User: My target is a DUF7662 domain-containing protein from Sphingobium lactosutens, possibly just one domain of it: MRGTEKIMAGKYEALREHLKNCKFAEFELTFAKIEMIIGGPLPKSAYTPQFWANTSDLTQPQRKAIAASGFESFLISGSKKVKFKRL

The starting nanobody is: QVQLVESGGGLVQPGGSLRLSCAASGFEFSRAIIAWFRQAPGKEREGVSWLSSRGNRPTYVDSVKDRFTISRHNANNTVYLQMNMLKPEDTAIYYCAAEFPKYDPDDGPYEVYWGQGTQVTVSS

Where does it sit?

Advisor: It covers a helical patch around target Ala32, Lys33 and Met36, plus the adjoining Gly39–Pro41 loop. Numbering runs sequentially along each chain, without an antibody scheme. All structures and binding outcomes here are predictions, with no experimental measurements behind them.

User: Predict the consequence of the nanobody mutation Arg54→Ser for target engagement.

Advisor: Probably no change. Neither side chain at this CDR2 position makes lasting contact with the target. The starting design remains the parent, meaning the best so far.

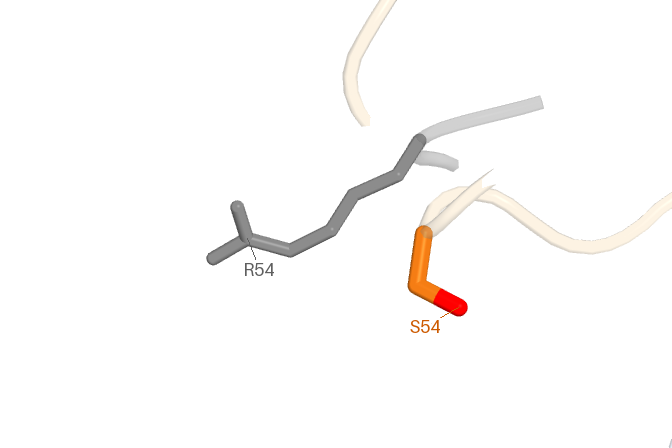
Arg54→Ser is shown with the old side chain gray and the new orange; target residues, blue in close-ups, are too distant to appear. These views use one predicted model apiece and draw its polar contacts as dashes; the discussion ignores those that don't recur across predictions.

User: Classify the effect of Pro58→Ala on binding.

Advisor: Predicted to increase, so this becomes the parent. Neither residue at this CDR2 position engages the target steadily, so contacts don't explain the gain. Removing proline may relax the backbone.

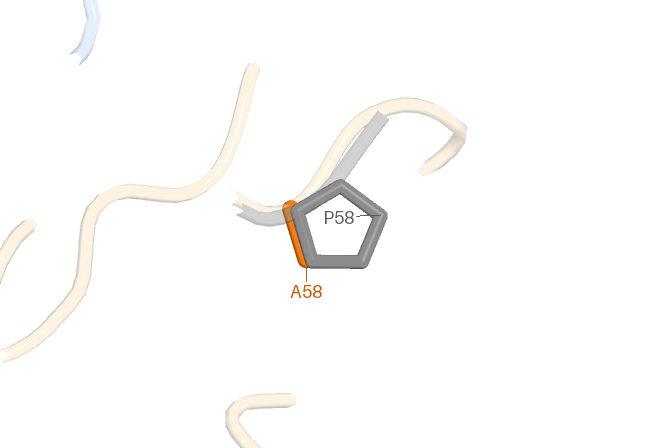
Pro58→Ala appears with no target residue nearby.

User: Does Pro105→Asp + Val112→Leu undermine what the parent does well?

Advisor: No, it is predicted to build on it, and both CDR3 mutations carry forward. Leu112 keeps valine's contacts with target Lys33 and Met36 and also reaches Ala32. Position 105 lets go of target Lys23, and binder Trp50 loses its hydrogen bond to the target's Glu35 backbone. Leucine's longer reach may outweigh those losses, though neither mutation is isolated.

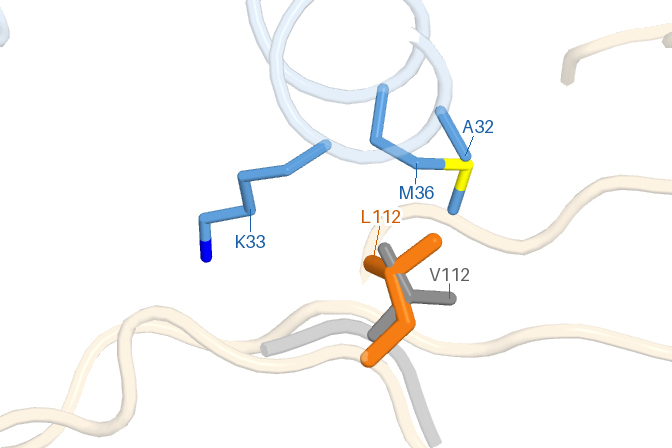
Val112→Leu is shown beside target Ala32, Lys33 and Met36.

User: What would Glu111→Gln + Leu112→Ile do to engagement?

Advisor: The model expects it to weaken, so the parent stays. Position 111 still grazes target Lys33, and Ile112 still meets target Ala32, Lys33 and Met36. The contacts offer no explanation; branching near the backbone may fit less well, or the lost negative charge may matter.

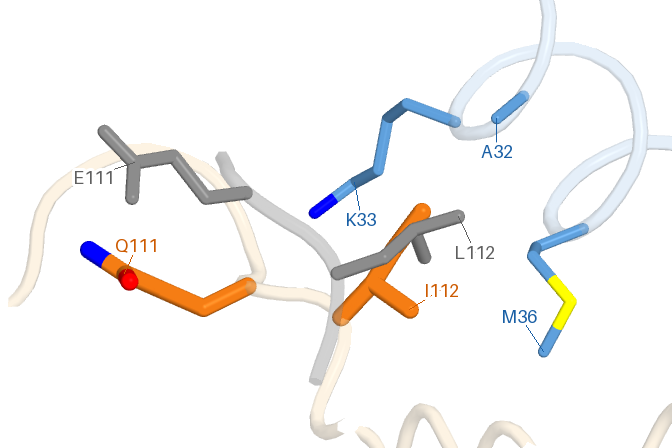
Glu111→Gln + Leu112→Ile appears with target Ala32, Lys33 and Met36.

User: Is binding increased, decreased or unchanged by Asp105→Asn?

Advisor: Essentially unchanged in the prediction, so Asp105 stays. Neither the acid nor the amide holds a target contact. Binder Pro109 newly meets target Phe27, without evident benefit.

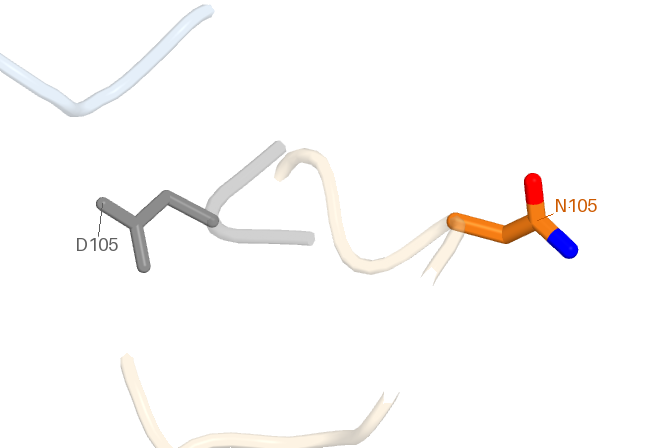
Asp105→Asn is shown with the parent overlaid on the new pose and no target residue nearby.

User: Does Thr59→Gly + Tyr110→Phe undercut the parent?

Advisor: Yes, predicted binding falls sharply, and the design is dropped. In the parent, CDR2's Thr59 hydrogen-bonds to the target's Gly39 backbone and rests against Gly40, while CDR3's Tyr110 lies against target His18, Cys22, Phe24 and Leu29. The variant cannot be placed reliably. Both mutations remove a hydroxyl, and glycine also loosens the backbone, so either could be responsible.

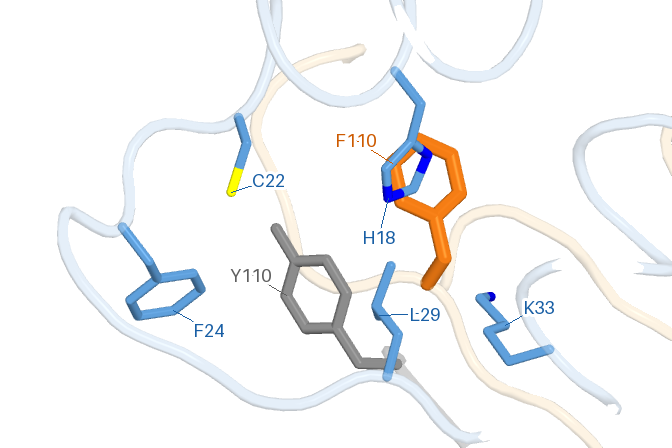
Tyr110→Phe is overlaid on the parent's pose near target His18, Cys22, Phe24 and Leu29.

User: Predict how Leu112→Arg affects engagement.

Advisor: Probably much weaker engagement, so leucine stays. Its packing against target Ala32, Lys33 and Met36 gives way to an uncertain docking position. Arginine likely suffers from bringing a long, positive side chain into nonpolar packing beside a lysine.

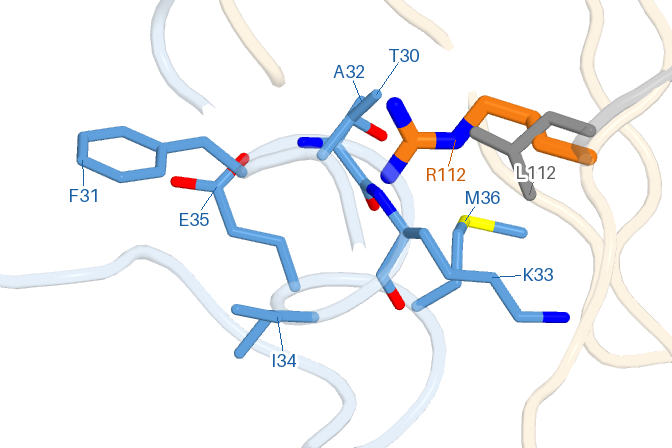
Leu112→Arg is overlaid on the parent's pose near target Ala32, Lys33 and Met36.

User: How would you classify Trp50→Arg + Glu99→Ile?

Advisor: Greatly decreased binding is predicted, and neither mutation is kept. CDR2's Trp50 spans target Glu35, Met36, Gly39, Gly40 and Pro41 in the parent, while CDR3's Glu99 touches target Met36 and forms a salt bridge with Lys33. No dependable pose emerges afterward. Losing the broad ring, the charge pair or both could account for that.

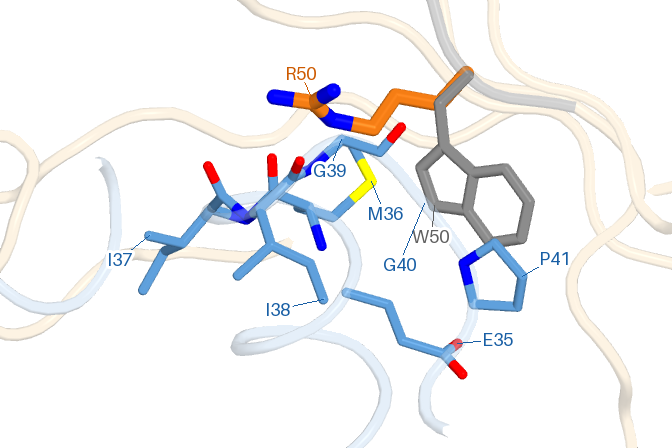
Trp50→Arg is overlaid on the parent's pose along target Glu35 through Pro41.

User: Does Ile33→Leu + Ala35→Leu compromise the parent's fit?

Advisor: Yes, severely in the model, so the parent stands. Both original CDR1 residues press against target Met36, and the variant finds no convincing placement. Since both replacements are hydrophobic, shape is the likelier problem, perhaps crowding where alanine was.

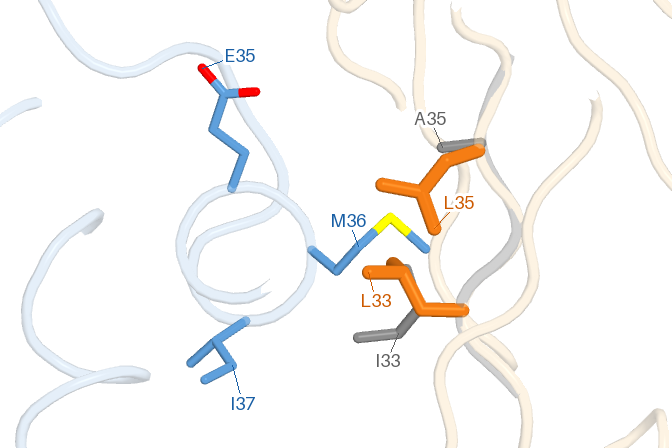
Ile33→Leu + Ala35→Leu is overlaid on the parent's pose near target Glu35, Met36 and Ile37.

User: What engagement do you expect from Trp50→Tyr + Asp105→Val?

Advisor: Much weaker, by prediction, and the design is set aside. Tyr50 meets the same target residues as tryptophan and even hydrogen-bonds to target Glu35, while position 105 still lacks a steady partner. The contacts don't explain the drop. A smaller ring may cover the target's glycines less fully, but valine could also contribute.

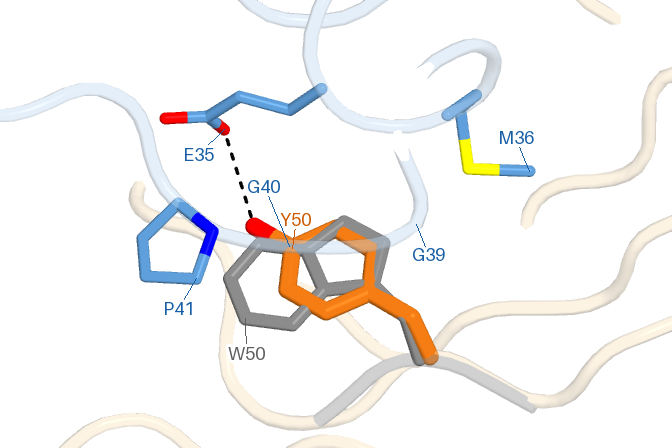
Trp50→Tyr is shown against target Glu35, Met36, Gly39, Gly40 and Pro41.

User: Classify binding after Asp106→Lys + Glu111→Tyr.

Advisor: Decreased in the model, so the parent stays. In CDR3, Asp106 brushes target Lys23 and Phe24, whereas Lys106 brushes only Phe24. Position 111 loses its faint contact with target Lys33. Removing acids near these lysines may cost electrostatic attraction.

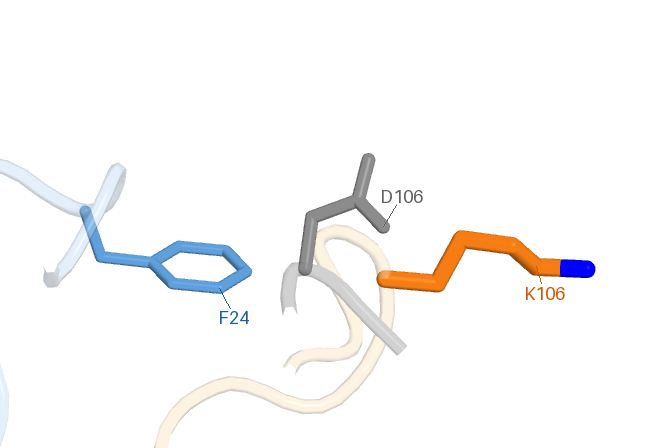
Asp106→Lys appears beside target Phe24, with the parent overlaid on the new pose.

User: Does Ile34→Leu + Glu99→Tyr undermine the parent?

Advisor: No, predicted binding improves, making this the new parent. Tyr99 gives up the salt bridge to target Lys33, but still lies against Lys33 and Met36 and adds Ile37. CDR1's position 34 only grazes target Met36 either way. Aromatic packing may be worth more here than the charge pair, though the two mutations share the result.

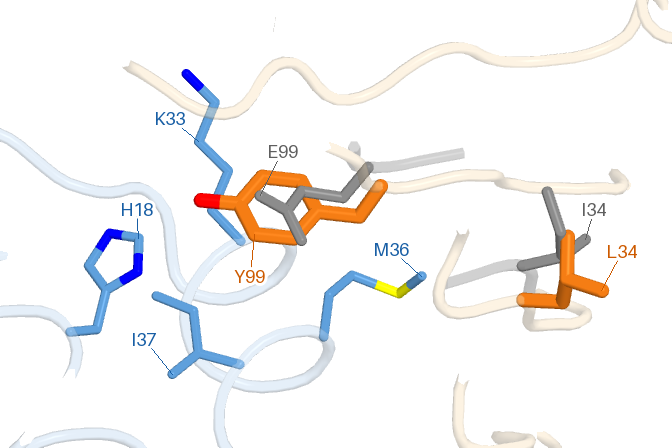
Ile34→Leu + Glu99→Tyr appears with target His18, Lys33, Met36 and Ile37.

User: Predict the consequence of Arg31→Leu.

Advisor: Probably no change in engagement, and it is not adopted. This CDR1 position has no stable target partner before or after. Binder Tyr99 picks up target His18, to no clear advantage.

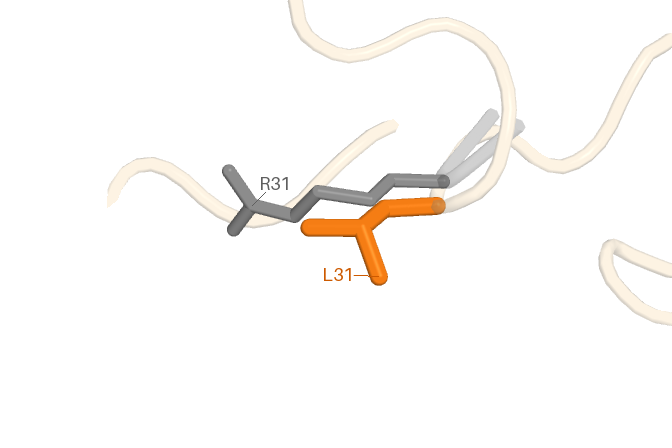
Arg31→Leu is shown with no target residue in range.

User: Does Ala97→Tyr increase binding, decrease it or leave it unchanged?

Advisor: A large decrease is predicted, so alanine stays. At the base of CDR3, it only skims target Met36, yet with tyrosine there is no trustworthy pose. There is probably too little room for a ring.

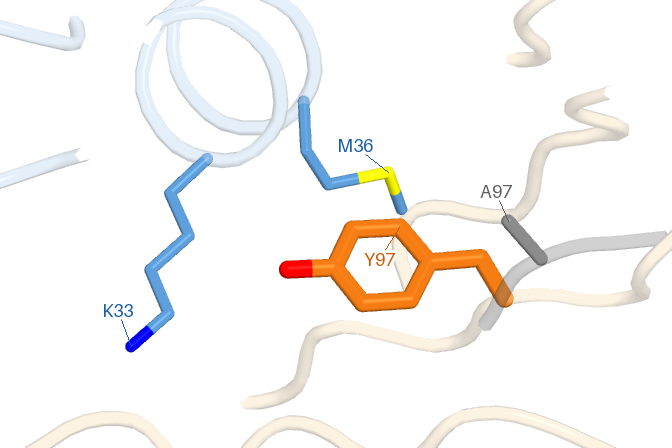
Ala97→Tyr appears near target Lys33 and Met36.

User: Does Leu112→Met erode what the parent achieves?

Advisor: No, it is predicted to keep pace, and the parent is retained. Methionine covers target Ala32, Lys33 and Met36 just as leucine does, suggesting that either nonpolar side chain has suitable reach.

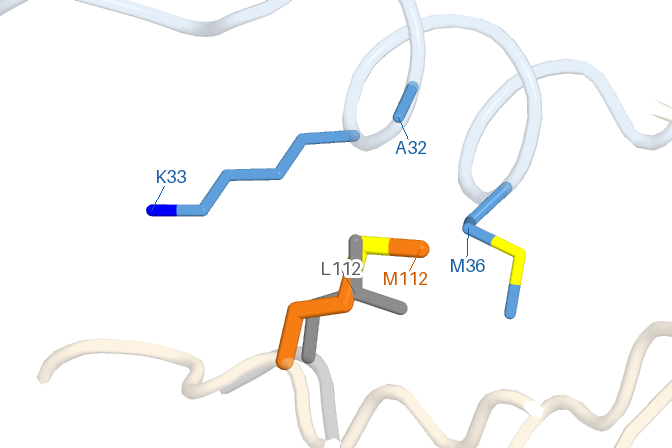
Leu112→Met is shown against target Ala32, Lys33 and Met36.

User: What follows for engagement from Arg31→Leu + Ile33→Pro?

Advisor: Little change is expected, and the parent stays. Position 31 still makes no lasting contact, Pro33 only grazes target Met36 where isoleucine sat against it, and framework Trp114 loses target Ala32. Some of this packing is apparently dispensable.

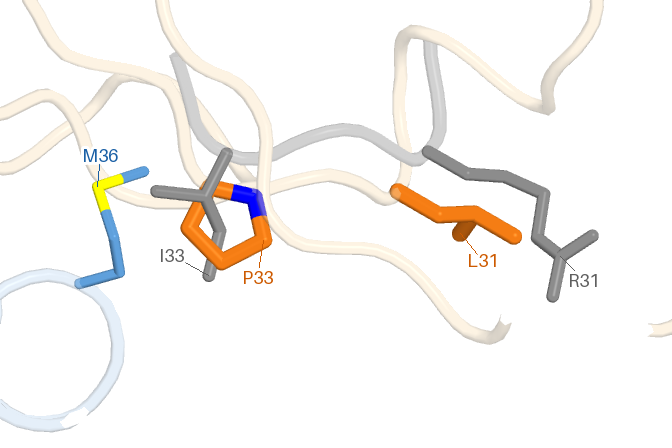
Arg31→Leu + Ile33→Pro appears with target Met36.

User: Classify the effect of Ala98→Tyr + Tyr99→Glu.

Advisor: Predicted binding decreases, so neither is kept. In CDR3, Tyr98 gains only a light touch on target Met36, where alanine had no steady contact. Glu99 restores the salt bridge with target Lys33 and keeps Met36, but loses Ile37. This fits a preference for tyrosine at 99, although bulk at 98 could also hurt.

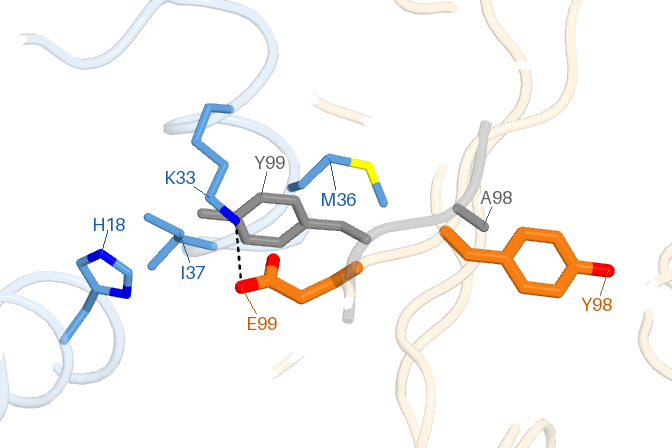
Ala98→Tyr + Tyr99→Glu appears with target His18, Lys33, Met36 and Ile37.

User: Does Leu34→Gly + Tyr99→Arg undermine the parent's strengths?

Advisor: Yes, heavily by prediction, so the parent holds. Its Tyr99 rests on target Lys33, Met36 and Ile37, and its Leu34 grazes that methionine; the variant's placement is unresolved. Arginine may repel the lysine, while glycine may destabilize the nanobody's core.

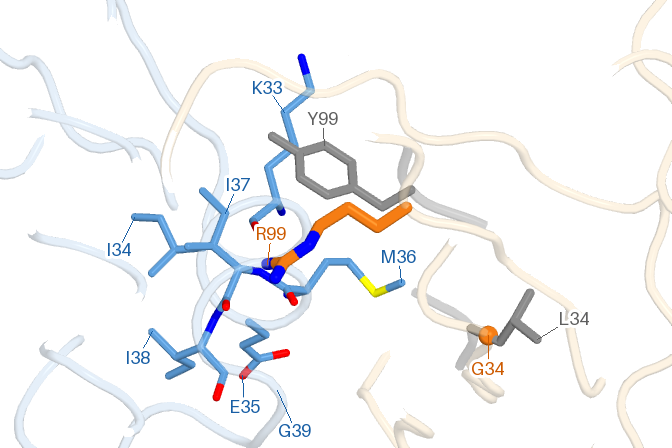
Leu34→Gly + Tyr99→Arg is overlaid on the parent's pose along target Lys33 through Gly39.

User: Which design is best overall?

Advisor: The one carrying Ile34→Leu + Pro58→Ala + Glu99→Tyr + Pro105→Asp + Val112→Leu. Its predicted binding is far better than the starting design's, with moderate confidence in the modelled interface.

Its sequence is: QVQLVESGGGLVQPGGSLRLSCAASGFEFSRAILAWFRQAPGKEREGVSWLSSRGNRATYVDSVKDRFTISRHNANNTVYLQMNMLKPEDTAIYYCAAYFPKYDDDDGPYELYWGQGTQVTVSS

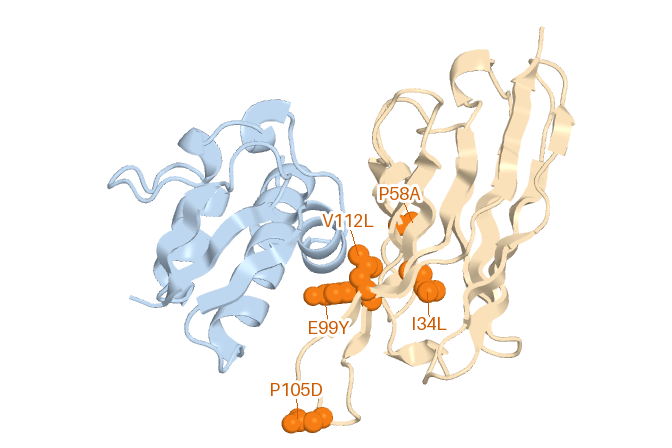
The final complex shows the target in pale blue, the binder in pale orange and the changed side chains as orange spheres.

User: What does this target want from a binder?

Advisor: The predictions favor nonpolar and aromatic packing around target Met36, supplied by binder Ile33, Ala35, Phe37, Trp50, Tyr99 and Leu112. They favor tyrosine at 99, reaching target Ile37, and leucine or methionine at 112, reaching target Ala32. Over the target's Gly39–Pro41 loop, they support keeping Trp50's broad ring and Thr59's hydrogen bond, with binder Val61 alongside. At the edges, binder Tyr110 meets target His18, binder Trp114 meets target Ala32, and binder Glu44 pairs with target Lys80.

They argue directly against arginine at 112 and a bulky ring at 97. Less certainly, because those mutations come in pairs, they discourage enlarging binder Ala35, replacing Trp50, putting arginine at 99, or stripping the CDR3 acids at 106 and 111.